Target, YdhG-like domain-containing protein: MKPSEVYILRQSSAFQEIIFYVISVIEQEIEGVELLFKWGIPYFYYHKKPFIYIAPNKTKGFVDVGFARGFQLHLHQSILIDENRNTVKSLRYFNIDSVDDSVLRDLIQEAKLLYKKIA

Starting nanobody, numbered sequentially: EVQLVESGGGLVQPGGSLRLSCAASGFTFDPDYGIGWVRRAPGKGEELVARINLGIGFTYYADSVKGRFTISADISKNTAYLQMNSLRVEDTAVYYCAREDLSSEEEYYFDIWGQGTLVTVSS

This is the structural model for those sequences.
Amino acid sequence: MKPSEVYILRQSSAFQEIIFYVISVIEQEIEGVELLFKWGIPYFYYHKKPFIYIAPNKTKGFVDVGFARGFQLHLHQSILIDENRNTVKSLRYFNIDSVDDSVLRDLIQEAKLLYKKIA
Amino acid sequence: EVQLVESGGGLVQPGGSLRLSCAASGFTFDPDYGIGWVRRAPGKGEELVARINLGIGFTYYADSVKGRFTISADISKNTAYLQMNSLRVEDTAVYYCAREDLSSEEEYYFDIWGQGTLVTVSS
Repeated sequence: MKPSEVYILRQSSAFQEIIFYVISVIEQEIEGVELLFKWGIPYFYYHKKPFIYIAPNKTKGFVDVGFARGFQLHLHQSILIDENRNTVKSLRYFNIDSVDDSVLRDLIQEAKLLYKKIA
Repeated sequence: EVQLVESGGGLVQPGGSLRLSCAASGFTFDPDYGIGWVRRAPGKGEELVARINLGIGFTYYADSVKGRFTISADISKNTAYLQMNSLRVEDTAVYYCAREDLSSEEEYYFDIWGQGTLVTVSS
């Protein structure tokens, strides 16, 4: 069993539902994306570079979906959380009902355009 | 030229505090990189004492320094810091700042190193 799968299965059922849905959307939208386990969390890499991480926060009660190049995104800026960070912006999901599918897919596709093949 | 320059080392008594700085030039702090602090005491190997992911802000600490040392980064100043509190004689070492290449498949791959700054903890 992969380290990311072990980590996800240890989360609450509510968090697991959000995390597995977000994973499925990313894998649907991005051909060739790799799900790794980095810095103790599930972390998608695209073209061998950090792309999107998924970090449950049990204390604050949300799943953090962070875009590694979030400051370079232009869509949905009122929804993305920077929290005094300078490169990453994230979506924060408190429950499955709060996941806006179109916003998530829009941001994933915009983020994809920021990545070039490794030459 | 890509460089890391450490400063802030010196002589301090046990229980004291120091703040080390690591100024970067020739590259900008971004999510492709991390910063690590590595120390080498006389006659000993290297020890990674702290690391920070410049994108997500996550940190790691060696057990020997947990609760006493804090790593941070200021992207606007292109500088990382190591706040060292409750210093002990065994913290005496040369402290090196190093850039971690997070695009590498190898974990803990440090590709750029500073010159080091000496920290001496003694009475």

All structures and outcomes were computed predictions, with nothing measured in the lab.

## Candidate 1: G55M

G55M ranked worse than the starting design, which remained the incumbent. Gly55 in CDR2 had only grazed the target's Thr87 and Val88, and the methionine variant could not be placed reliably. The loop may have needed glycine's small size or backbone freedom.

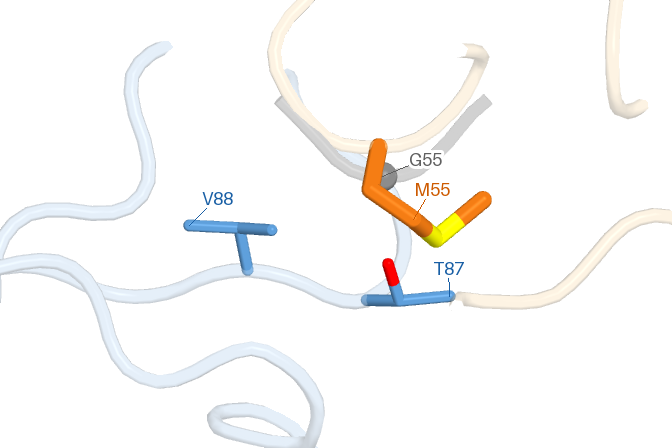
G55M beside target Thr87 and Val88, with the old side chain gray, the new one orange and target residues blue. Each close-up shows one of several predicted models, with close polar atoms joined by dashes; a bond that most other predictions lack is treated as absent in the text.

## Candidate 2: L102T and Y108G

Together, L102T and Y108G in CDR3 were predicted to stabilize the complex, and both were carried forward. Leu102 had rested against target Trp39 and made a backbone hydrogen bond to target Tyr45. Thr102 lost the packing, kept that bond and added another to target Lys38. Neither residue at 108 held a steady contact, but neighboring Glu107 gained a hydrogen bond to the Trp39 backbone. Glycine may have let the loop settle differently, though neither mutation was tested alone.

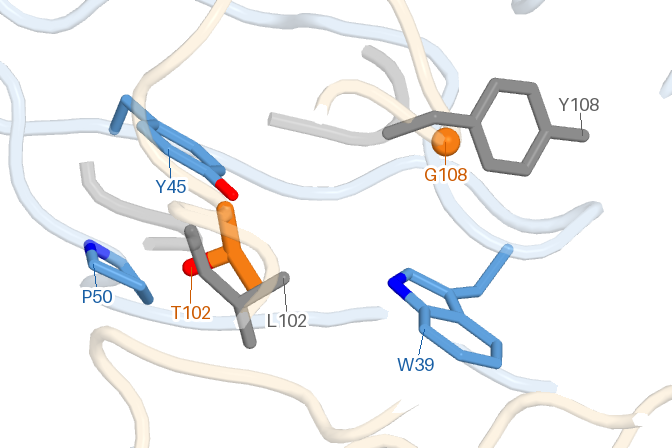
L102T and Y108G with target Trp39, Tyr45 and Pro50.

## Candidate 3: G55M

On the new incumbent, G55M ranked worse and was dropped. Glycine's light contact with target Thr87 and Val88 again gave way to an uncertain pose, suggesting that the altered CDR3 had not relieved the constraint on CDR2.

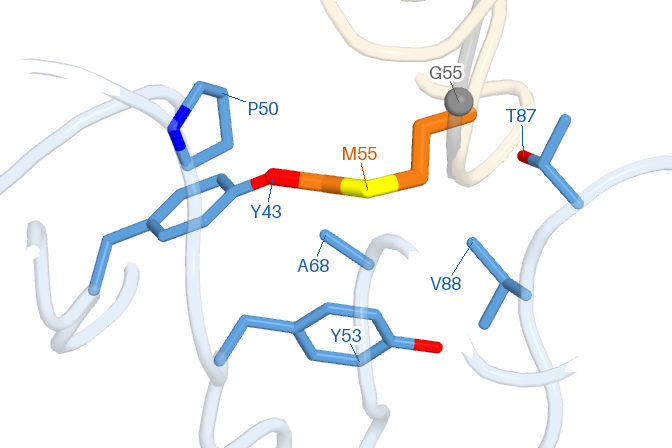
G55M among target Tyr43, Pro50, Tyr53, Ala68, Thr87 and Val88.

## Candidate 4: R51M and G55I

Pairing R51M with G55I was predicted to destabilize the complex greatly. Arg51 in CDR2 had lain against target Trp39, and Gly55 near target Thr87 and Val88; the variant had no dependable pose. Losing arginine's charge beside an aromatic ring and crowding the glycine site were both plausible causes.

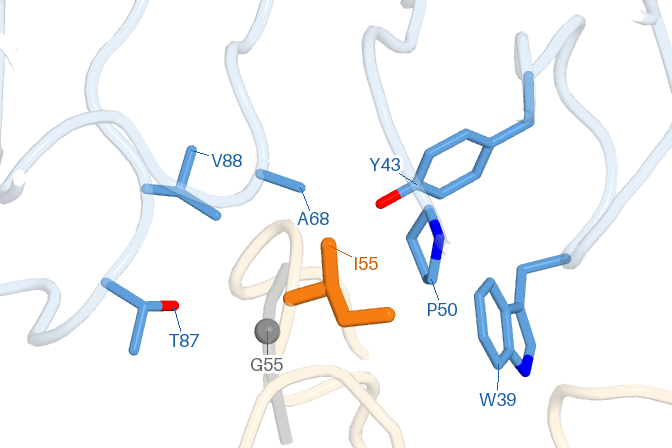
G55I with target residues including Trp39, Thr87 and Val88.

## Candidate 5: E100W and E107Q

The CDR3 mutations E100W and E107Q ranked far worse than the incumbent. Glu100 had only brushed target Trp39, whereas Glu107 had hydrogen-bonded to its backbone and leaned on target Lys38. No trustworthy pose emerged, so crowding by tryptophan and lost attraction to the lysine remained inferences.

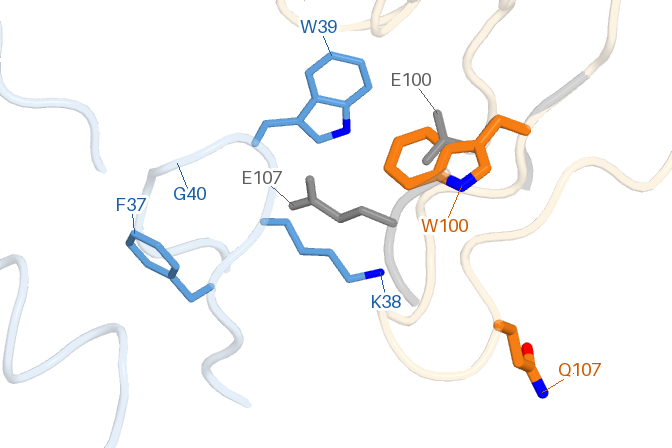
E100W and E107Q laid onto the earlier design's pose, with target Phe37, Lys38, Trp39 and Gly40.

## Candidate 6: E100N and E107Q

With E100N accompanying E107Q, the design ranked worse. Asn100 stayed at the edge of target Trp39. Gln107 lost the hydrogen bond and only skimmed target Phe37, Lys38 and Trp39, although the binder's Thr102 gained packing against Trp39. Since the previous candidate shared E107Q, the smaller setback suggested that position 100 tolerated asparagine better than tryptophan.

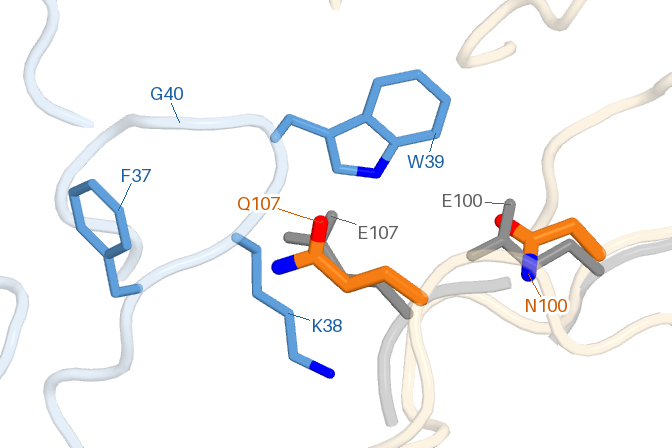
E100N and E107Q near target Phe37, Lys38, Trp39 and Gly40.

## Candidate 7: R51Y

R51Y alone was predicted to destabilize the complex severely. Arg51 had packed against target Trp39, and with tyrosine the binder's placement became uncertain. Arginine's flat, charged end can form a cation–π interaction with an indole ring, which a neutral aromatic probably could not replace here.

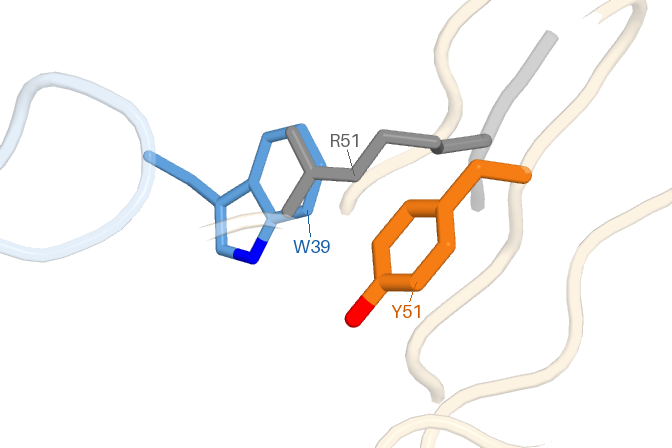
R51Y beside target Trp39.

## Candidate 8: T59F and E100I

A far worse ranking followed T59F in CDR2 and E100I in CDR3. Both original residues had made only marginal contact with target Trp39, and the variant yielded no reliable pose. The contacts did not explain so large a loss.

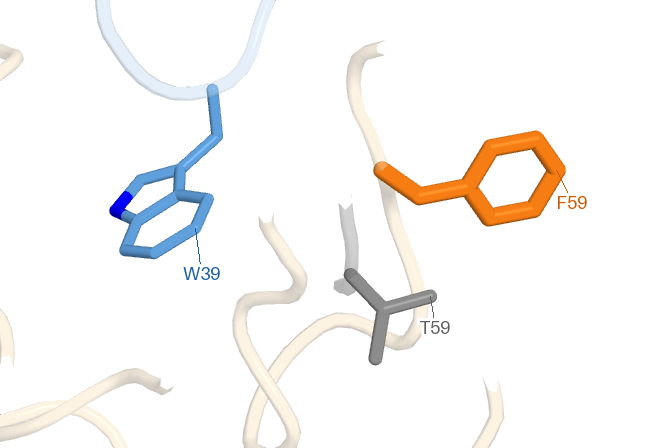
T59F beside target Trp39.

## Candidate 9: D32V and F58Y

D32V with F58Y ranked far worse. Asp32 in CDR1 had formed salt bridges with target Lys49 and Arg69, while Phe58 in CDR2 had pressed against target Trp39 and Ile41. The variant could not be positioned with confidence. Valine cannot form salt bridges, and tyrosine brings a hydroxyl to a hydrophobic patch, so either could have been responsible.

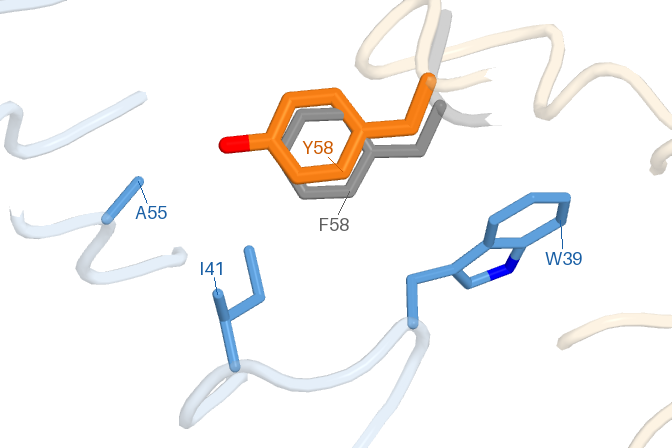
F58Y with target Trp39, Ile41 and Ala55.

## Candidate 10: P31L and N53M

The combination of P31L and N53M was predicted to destabilize the complex. The binder's Pro31 had sat against target Ala68 and Thr87, and its Asn53 against target Trp39. The new contacts were unresolved; the mutations may have loosened CDR1 or overfilled the space beside CDR2.

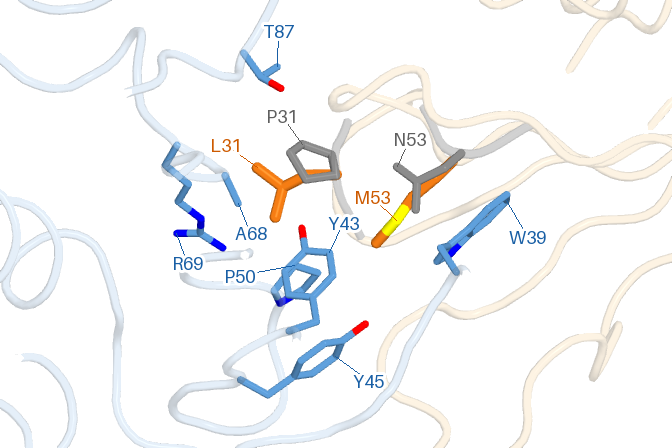
P31L and N53M with target residues including Trp39, Ala68 and Thr87.

## Candidate 11: T102W

T102W ranked far worse, leaving the incumbent in place. Thr102 had made backbone hydrogen bonds to target Lys38 and Tyr45, and the tryptophan variant found no convincing pose. Its bulky ring may have kept CDR3 from approaching closely enough to form them.

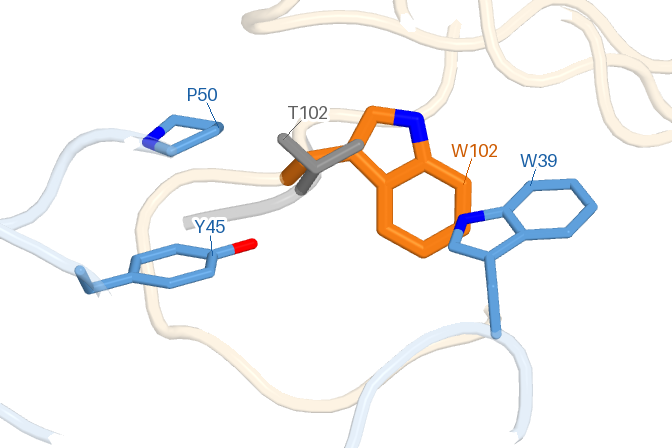
T102W with target Trp39, Tyr45 and Pro50.

## Candidate 12: I56P

I56P in CDR2 was predicted to stabilize the complex, and this candidate became the incumbent. Ile56 had packed against target Trp39 and Tyr53; Pro56 kept Tyr53 and exchanged Trp39 for target Val88. The binder's Phe58 also reached Tyr53. Proline's compact, rigid ring may have seated the loop better on this hydrophobic surface, outweighing a new close approach between the like charges of binder Glu105 and target Glu34.

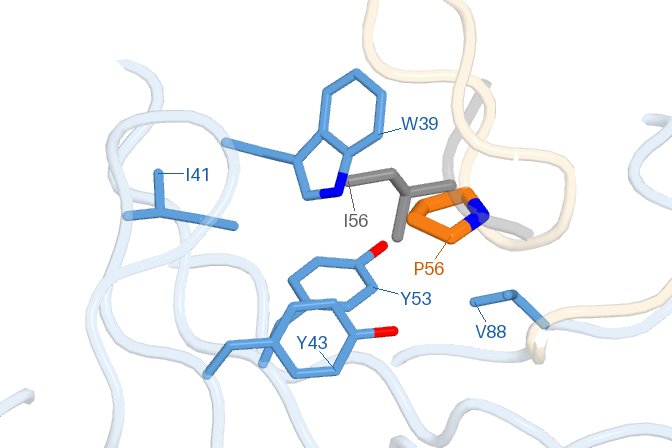
I56P among target Trp39, Ile41, Tyr43, Tyr53 and Val88.

## Candidate 13: R51Y

Repeated with Pro56 present, R51Y ranked far worse. Arg51 still lay against target Trp39 in the incumbent, and tyrosine again left the pose undetermined. The same result in two backgrounds strengthened the case for arginine.

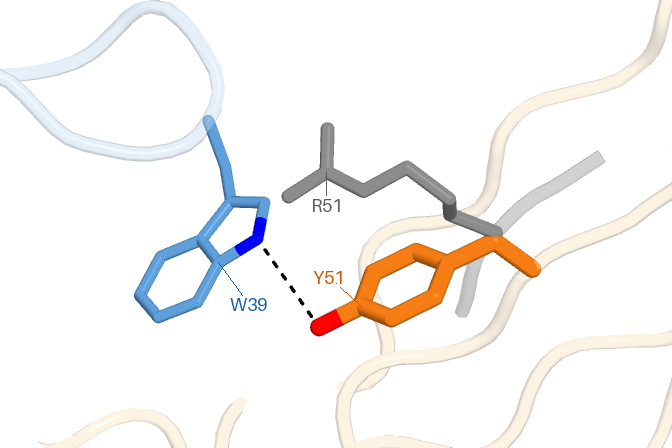
R51Y next to target Trp39.

## Candidate 14: E107K

The charge reversal E107K was predicted to destabilize the complex. Glu107 had packed against target Lys38 and hydrogen-bonded to the backbone of target Trp39, whereas Lys107 kept no lasting contact. Lysine's side chain cannot accept a hydrogen bond and was probably repelled by Lys38. Neutral glutamine had also lost the bond, consistent with a preference for negative charge.

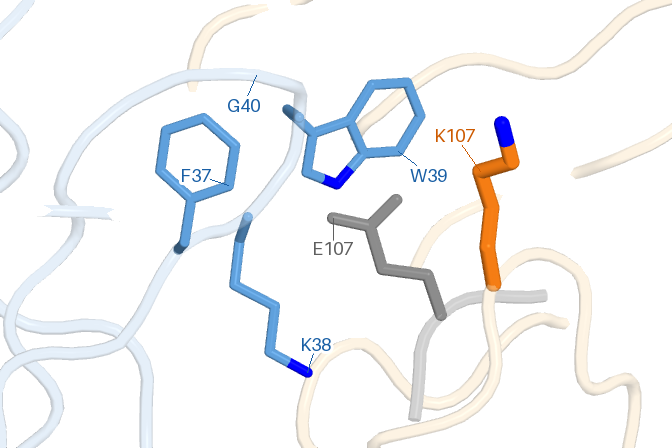
E107K near target Phe37, Lys38, Trp39 and Gly40.

## Candidate 15: I52D and F58R

Introducing I52D and F58R into CDR2 made the design rank far worse. Position 52 stayed peripheral to target Trp39. Arg58 packed against Trp39 and hydrogen-bonded to its backbone, but lost phenylalanine's contacts with target Ile41 and Tyr53. The binder's Pro56 shifted from target Val88 to Ile41, and its Leu54 gained a backbone hydrogen bond to target Thr87. The added bonds apparently could not offset lost aromatic packing, a charge at hydrophobic position 52, or both.

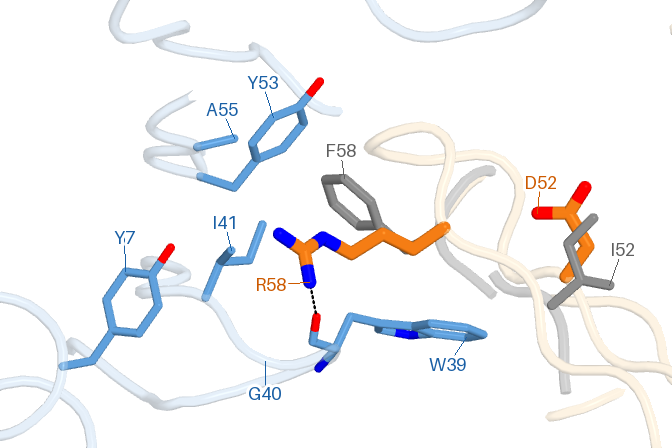
I52D and F58R with target residues including Trp39, Ile41 and Tyr53.

## Candidate 16: I52V and T102L

I52V with the reversion T102L ranked better, and both were kept. Val52, like isoleucine, scarcely met target Trp39. Leu102 regained its packing against Trp39 and retained the backbone hydrogen bond to target Tyr45, while losing the one to target Lys38. The binder's Glu105 gained a backbone hydrogen bond to Lys38, and its Ser103 bonded to the backbone of target Lys48. Leucine plausibly suited the indole surface, but its contribution could not be separated from that of I52V.

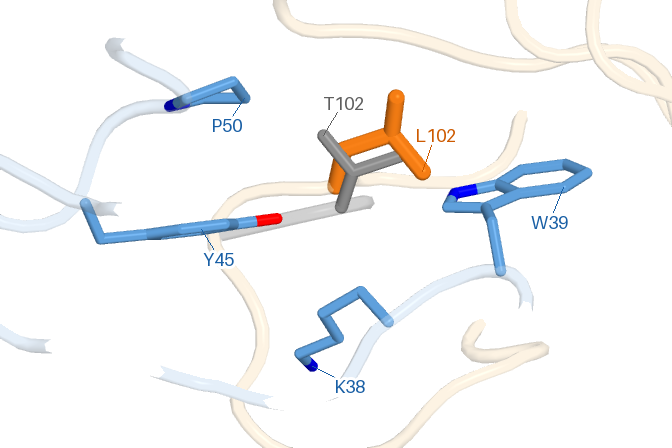
T102L with target Lys38, Trp39, Tyr45 and Pro50.

## The resulting design

Candidate 16 was the overall best, carrying I52V, I56P and Y108G. It ranked far better than the start, with a moderately confident predicted interface.

Final sequence: EVQLVESGGGLVQPGGSLRLSCAASGFTFDPDYGIGWVRRAPGKGEELVARVNLGPGFTYYADSVKGRFTISADISKNTAYLQMNSLRVEDTAVYYCAREDLSSEEEGYFDIWGQGTLVTVSS

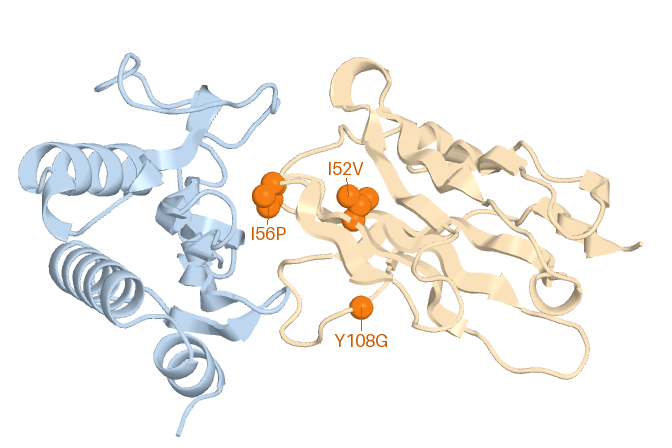
The whole final complex, with the target pale blue, the binder pale orange and side chains that differ from the start as orange spheres.

The predictions favored a binder that surrounded target Trp39 with Arg51, Asn53, Phe58 and a medium-sized residue such as Leu102. Compact Pro56 and aromatic Phe58 covered the hydrophobic patch of target Ile41, Tyr53 and Val88. Acidic side chains suited the target's basic residues, with Asp32 facing Lys49 and Arg69, and Glu107 facing Lys38. Binder residues 102 to 105 added hydrogen bonds involving backbone atoms, while Pro31 and framework Ile75 packed against target loops.

The predictions disfavored bulk at binder position 55, tyrosine at 51, tryptophan at 102 and lysine at 107. Replacing Asp32, Phe58 or Glu100 also fared poorly, although that evidence came only from paired mutations.